Side-chain swaps in an antibody against a DUF6894 protein

The target was a DUF6894 domain-containing protein from Pseudomonadota.

Target sequence: MPLYFFDIYNDETTEDDNGIELADSEAALKRARAEAQNLAAESIREHGHLILDHRIVVRDGNGATIGEVRFDEAVEVRQSGGKSEPRRS

Starting antibody Fv, with heavy (HC) and light (LC) chains each numbered sequentially: VH: EVQLVQSGPELKKPGASVKVSCKASGYSFSLYLINWVRQAPGQGLEWMGWIDPFDGKPTYADDFKGRFVFSLDTSVSTAYLQISSLKAEDTAVYYCERPYAADNWGQGTLVTVSS VL: DIQVTQSPSSLSASVGDRVTITCITSTDVKNNLNWYQQKPGKVPKLLISGASKLRPGVPSRFSGSGSGTDFTLTISSLQPEDVATYYCLQDSSSSWTFGQGTKVEIK

Predicted complex (target, then binder):
Amino acid sequence: MPLYFFDIYNDETTEDDNGIELADSEAALKRARAEAQNLAAESIREHGHLILDHRIVVRDGNGATIGEVRFDEAVEVRQSGGKSEPRRS
Amino acid sequence: EVQLVQSGPELKKPGASVKVSCKASGYSFSLYLINWVRQAPGQGLEWMGWIDPFDGKPTYADDFKGRFVFSLDTSVSTAYLQISSLKAEDTAVYYCERPYAADNWGQGTLVTVSS
Amino acid sequence: DIQVTQSPSSLSASVGDRVTITCITSTDVKNNLNWYQQKPGKVPKLLISGASKLRPGVPSRFSGSGSGTDFTLTISSLQPEDVATYYCLQDSSSSWTFGQGTKVEIK
Repeated sequence: MPLYFFDIYNDETTEDDNGIELADSEAALKRARAEAQNLAAESIREHGHLILDHRIVVRDGNGATIGEVRFDEAVEVRQSGGKSEPRRS
Repeated sequence: EVQLVQSGPELKKPGASVKVSCKASGYSFSLYLINWVRQAPGQGLEWMGWIDPFDGKPTYADDFKGRFVFSLDTSVSTAYLQISSLKAEDTAVYYCERPYAADNWGQGTLVTVSS
Repeated sequence: DIQVTQSPSSLSASVGDRVTITCITSTDVKNNLNWYQQKPGKVPKLLISGASKLRPGVPSRFSGSGSGTDFTLTISSLQPEDVATYYCLQDSSSSWTFGQGTKVEIK
């Protein structure tokens, strides 16, 4: 299976030096989304904030970027009584 | 710094159970597999299987389907190996490992099963 | 499961000797074969991944070769610090297999 790497851009930049073998790029992006949700929850618990342009960037074994997951894409923030517009990015 | 720190040695009687812990630090626990590897005294390495913290799904080697259970507590970045109905032949050092490029090993946990 | 047969089970050689260890797999694993070193009293260490890729910090006297079913670890000039047990690991599928190990000693 191909190797994928997860670079984390939050309060620090953490480049992935290990990677993990996953079936394809779709599996890698799904995994990044779940971890972005985990990191967003941790940011709230540990620091009391959520920074929506934090992100995880996924690279393949050749170093090419295959995609990114921003925290505002991984989580939805709403006000009660309102209706969010679908995002178009 | 990536670290895998395992629980201390265990002395058990046949028929008992044991739970070995492996606490991970220095990396995003949910992104990577945890392998379990056994080494009986004077013997070689045996791959027992892995657990994936992403979905909590274990995969066991054929010889380790049954009395061996992998589990997680993601809130404390810890993997567990539980062995039930202990036999003398379970006497070994048990390692946890984060596989692939960086290749990180726990220090090992000696489990001794004797009457 | 894929069976892995490692040979020899032990060897004794002099400092400076060329040492060769082999692993044979029961099925074609392509290049999905790794080599580990375990020094006495220490945890294992990955030396070579993907049959031939030397890991960072591993001395260049170590090399790996082969593909498919036949694989070789070579130590071009044995050093005292190379006293260890060496293991191959096939990782071509969701079931991984270590070889039995080769204990290397100095005469």

All structures and binding effects here were computed, and none has been checked by experiment.

Round 1 tried HC A101P/A102K, replacing alanines that rested against target N18 and hydrogen-bonded to it through their backbones. The pair was predicted to be severely damaging. No reliable binding pose emerged. Proline lacks a backbone NH and lysine needs far more room, so either may have disrupted the fit around that asparagine.

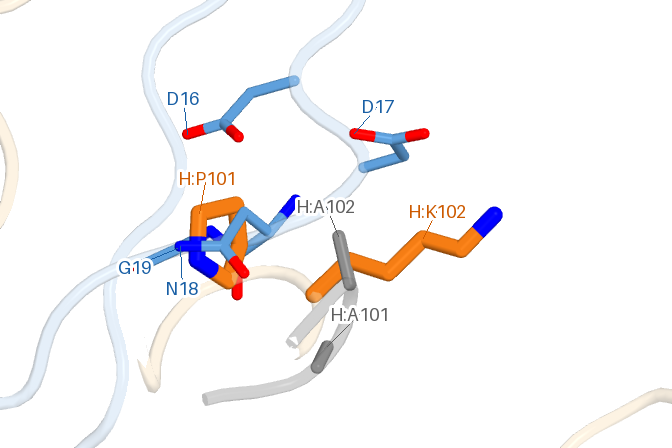
HC A101P/A102K overlaid on the parent pose, with old side chains gray, new ones orange and target D16, D17, N18 and G19 blue. The close-ups each come from a single predicted structure, whose polar contacts are dashed; the text follows the consensus of the predictions, so the two can differ.

In round 2, HC S28I/A102T replaced a serine hydrogen-bonded to target E35 and an alanine beside target N18. This too was predicted to be highly damaging, leaving the antibody's placement uncertain. The missing serine hydroxyl or crowding by the branched threonine could have been responsible.

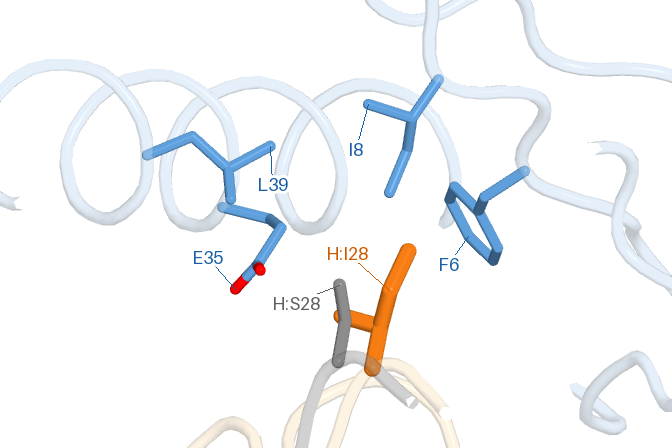
HC S28I overlaid on the parent pose, near target F6, I8, E35 and L39.

Round 3 combined HC Y100K with LC S94G. The tyrosine had lain against target N18, I20 and E21, while the serine had no lasting contact. Predicted to be advantageous, this variant became the parent sequence. The lysine formed a salt bridge with target E21 and a backbone hydrogen bond to target N18. Charge pairing plausibly helped, although the glycine, still out of contact, may have contributed.

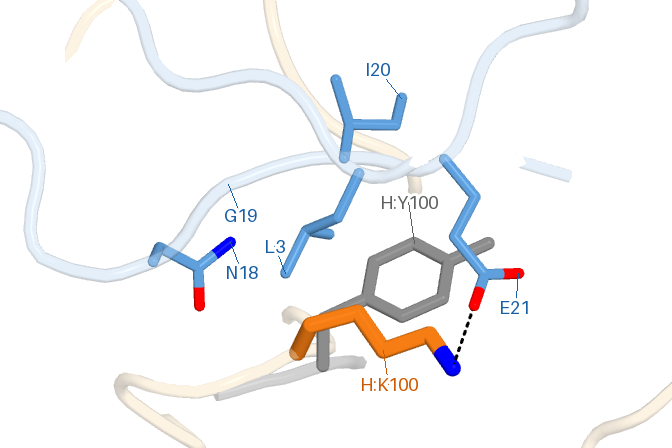
HC Y100K beside target N18, I20 and E21.

Round 4 made HC K100Y/D103S and LC W96F. The lysine had paired with target E21, the aspartate had grazed target N18, and the tryptophan had no steady partner. The combination was predicted to be strongly advantageous and was carried forward. The restored tyrosine met target L3, I20 and E21, while the other positions gained no contacts. Removing a negative charge near an acidic target loop may have helped, but this round could not separate the swaps.

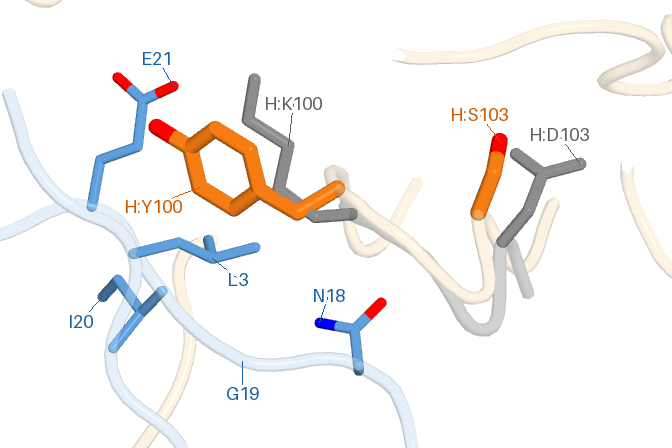
HC K100Y/D103S near target L3, N18, I20 and E21.

HC S28H/Y32F/Y100K followed in round 5. The serine had hydrogen-bonded to target E35 and HC Y32 to target D16, while HC Y100 had covered target L3, I20 and E21. Together the swaps were predicted to be very damaging. Without a dependable pose, the loss of hydroxyls facing those acids was only a possible explanation.

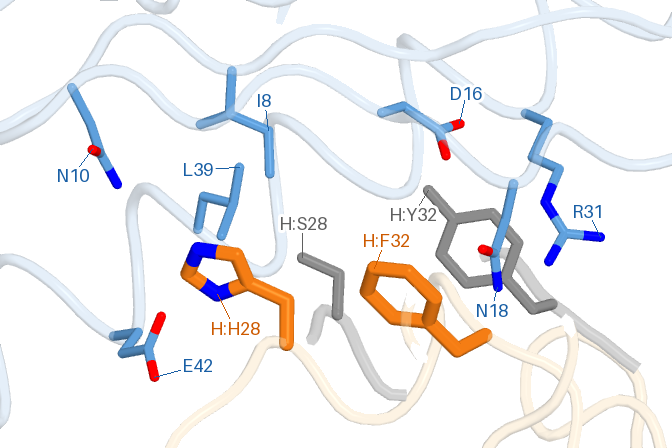
HC S28H/Y32F with target D16, N18, R31 and L39.

Round 6 tested LC D91H alone, replacing an aspartate close to the likewise negative target E21. The swap was predicted to be advantageous and joined the parent sequence. Histidine hydrogen-bonded to that glutamate, probably turning repulsion into attraction. Elsewhere, LC R55 gained a salt bridge with target D17, and HC Y100 extended its contact to target N18 and G19.

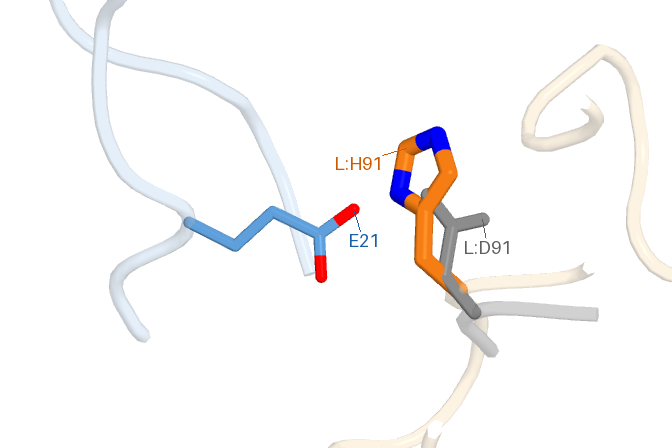
LC D91H next to target E21.

Round 7 introduced HC L31Y/Y32F/R98W. The leucine had touched target F6, R31 and E35, the tyrosine target D16 and G19, and the arginine target N18. The set was predicted to be severely damaging. The pose shifted, phenylalanine could not hydrogen-bond to target D16, tryptophan found no steady contact, and HC S28 let go of target E35. New contacts by HC Y100 apparently did not compensate.

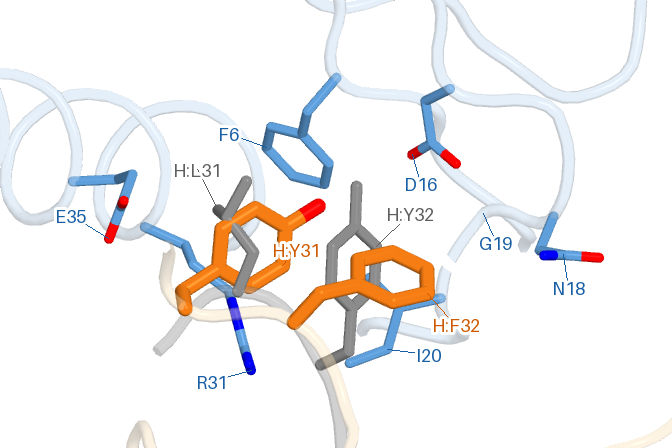
HC L31Y/Y32F among target F6, D16, R31 and E35.

In round 8, HC P99S and LC N32T replaced a proline whose backbone bonded to target N18 and an asparagine that brushed target E21. These swaps were predicted to be highly damaging. Both contacts survived, but HC Y100 and S103 lost their hold on target N18. Proline's rigidity may have kept its neighbors in position, though the threonine could also have mattered.

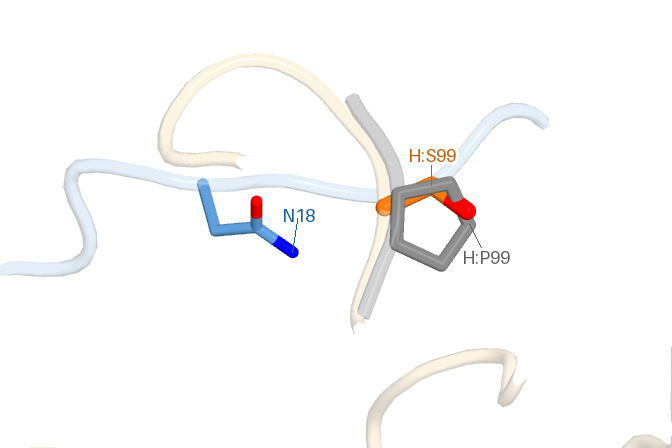
HC P99S beside target N18.

Round 9 brought HC P58A/Y100H with LC F96W. Of the old residues, only the tyrosine had steady contacts, spanning target L3 and N18 through E21. The variant was predicted to be very damaging to binding. Histidine covered less of that surface, tryptophan only skimmed target E21, and the bridge from LC R55 to target D17 disappeared. The smaller histidine ring was one possible cause.

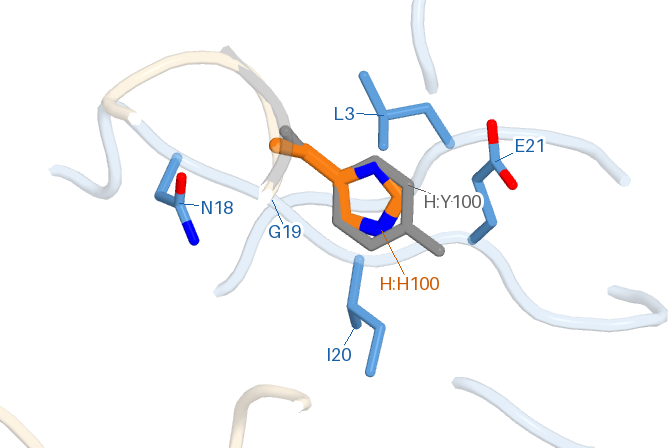
HC Y100H against target L3, N18, I20 and E21.

Round 10, HC F54Y/Y100T, changed the same tyrosine and a phenylalanine nestled against target K30, R31 and A34. It was predicted to be severely damaging and yielded no convincing pose. Threonine may have been too small to cover the target loop, or the added hydroxyl may have fitted poorly against the helix.

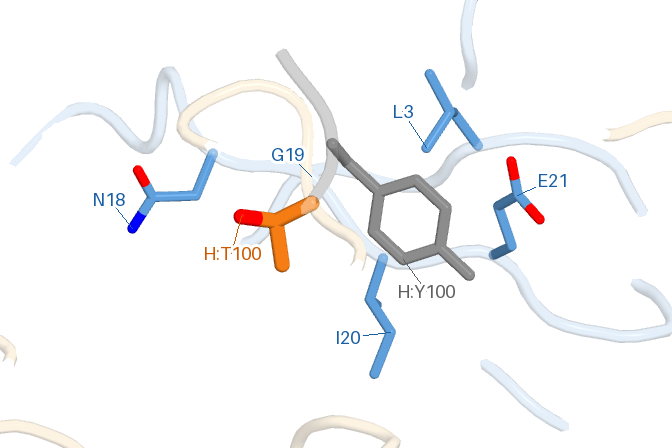
HC Y100T near target L3, N18, I20 and E21.

Round 11 used HC S28F/Y100W, replacing the serine bonded to target E35 and the tyrosine lying across the target loop. The larger side chains were predicted to be highly damaging. Phenylalanine reached target I8, T14 and L39, and tryptophan hydrogen-bonded to target E21. However, the serine's bond and links to target D17 and N18 vanished, suggesting that added bulk unsettled more valuable interactions.

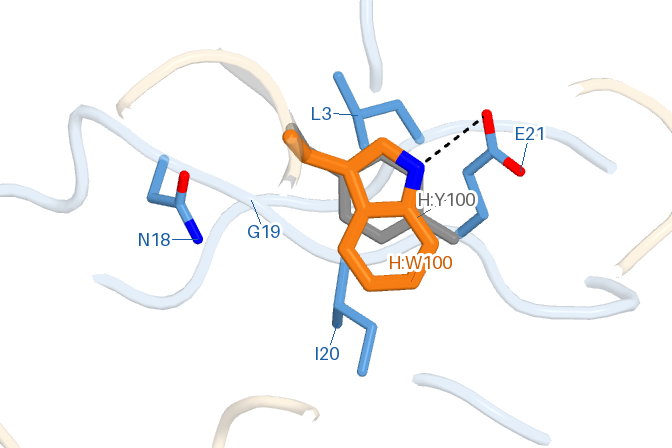
HC Y100W beside target L3, I20 and E21.

In round 12, HC A101G trimmed an alanine that touched and hydrogen-bonded to target N18. This was predicted to be damaging. Glycine kept only the backbone-to-backbone bond, and neighboring contacts with target D17 and N18 were lost. The methyl group likely supplied both a snug fit and some loop stiffness.

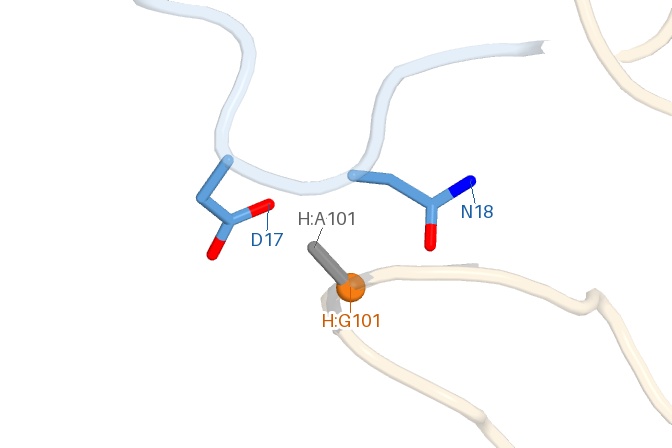
HC A101G with target D17 and N18.

Round 13 made HC P58T, at a proline with no regular target contact. It was predicted to be tolerated, with essentially no change, and the parent sequence stayed. Threonine also remained out of contact, which probably explained the indifference.

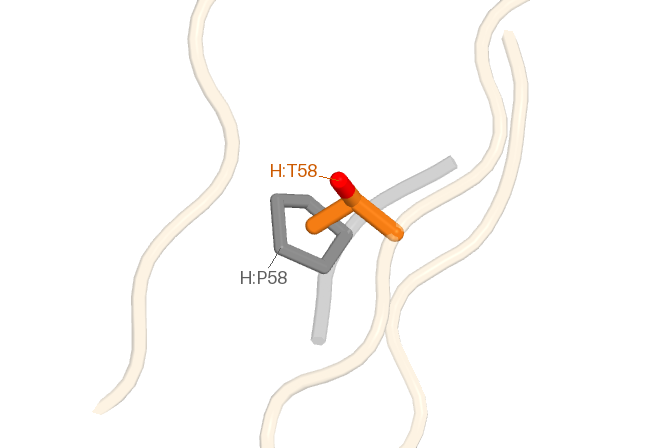
HC P58T, with no target residue close enough to show.

HC D52E, in round 14, lengthened an aspartate salt-bridged to target R31. Although conservative, the swap was predicted to be severely damaging. The bridge persisted, but HC L33 lost target I20, and HC Y100 lost target N18 and G19. Accommodating the extra methylene may have nudged the antibody away from the loop.

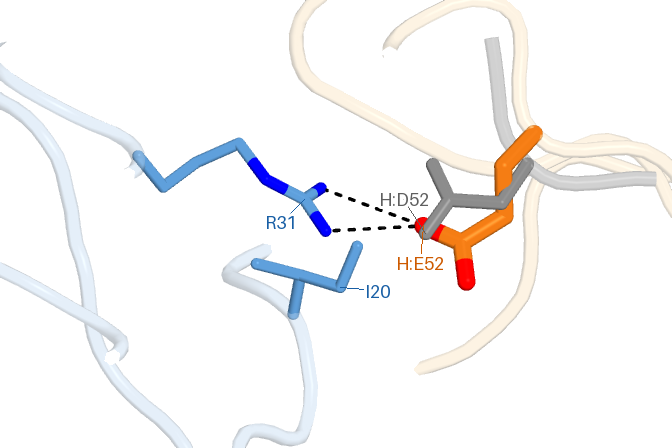
HC D52E near target I20 and R31.

Round 15 tried HC L31V/A101K/A102H. The leucine had leaned on target F6 and E35, and the alanines had sat against the target's D17 and N18 stretch. The trio was predicted to be very damaging, and no trustworthy pose resulted. Crowding at the alanine positions would fit the earlier rounds, though valine's shorter reach could have contributed.

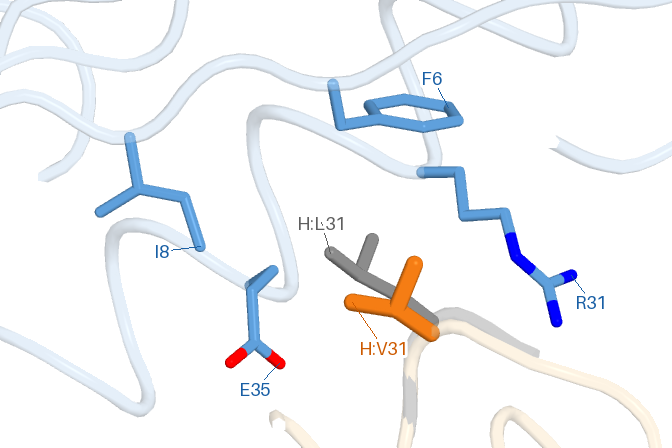
HC L31V overlaid on the parent pose, near target F6, R31 and E35.

Round 16 restored the original residue with HC S103D, where the serine's backbone had come to hydrogen-bond with target N18. The reversal was predicted to be highly damaging. Aspartate hardly reached that asparagine, and LC R55 lost its bridge to target D17. This isolated one swap from round 4 and supported the idea that negative charge there suited the acidic loop poorly.

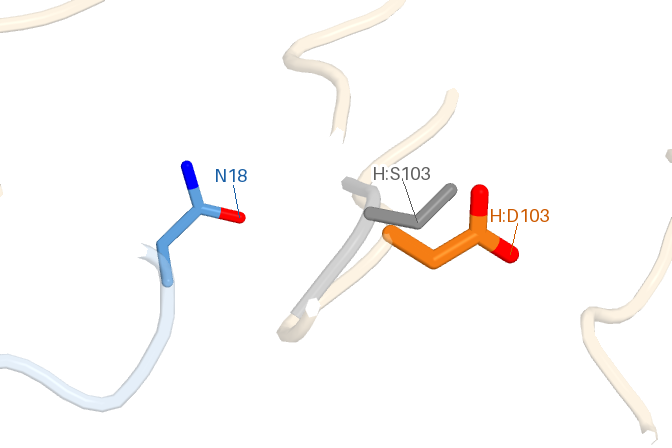
HC S103D beside target N18.

The best design was therefore the parent sequence from round 6, carrying HC D103S and LC D91H/S94G/W96F. Together these swaps were predicted to be strongly advantageous over the start, with a confidently modeled interface.

Final sequence: VH: EVQLVQSGPELKKPGASVKVSCKASGYSFSLYLINWVRQAPGQGLEWMGWIDPFDGKPTYADDFKGRFVFSLDTSVSTAYLQISSLKAEDTAVYYCERPYAASNWGQGTLVTVSS VL: DIQVTQSPSSLSASVGDRVTITCITSTDVKNNLNWYQQKPGKVPKLLISGASKLRPGVPSRFSGSGSGTDFTLTISSLQPEDVATYYCLQHSSGSFTFGQGTKVEIK

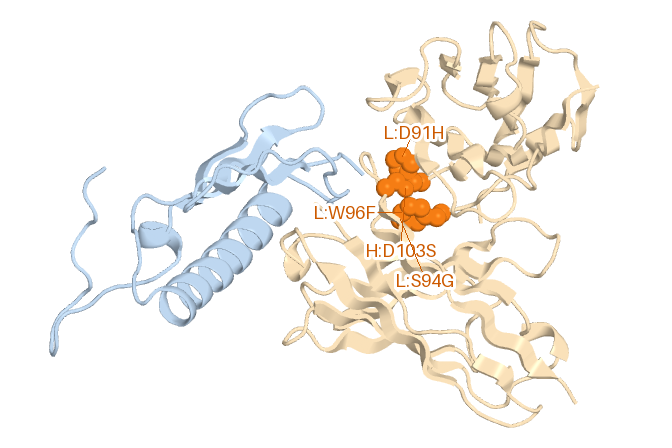
The final complex, with the target pale blue, the antibody pale orange and side chains that differ from the start as orange spheres.

Overall, the predictions favored a close fit around the target loop from D16 to E21. HC P99, A101, A102 and S103 held target N18 through their backbones, and alanine at HC 101 fared better than glycine. Serine at HC 103 and histidine at LC 91 each beat aspartate, while LC R55 supplied positive charge for target D17. Tyrosine at HC 100 covered the loop broadly, although lysine there also featured in an improvement. The separate value of LC G94 and F96 remained unresolved.

Around that core, the favored design kept hydroxyls at HC S28 and Y32 for target E35 and D16, hydrophobic side chains at HC L31, L33 and F54, and a short acid at HC D52 for target R31, though support for most of these was indirect. The predictions argued against negative charge near the acidic loop, bulky residues at HC 101 and 102, and new contacts gained at the expense of target D17 and N18.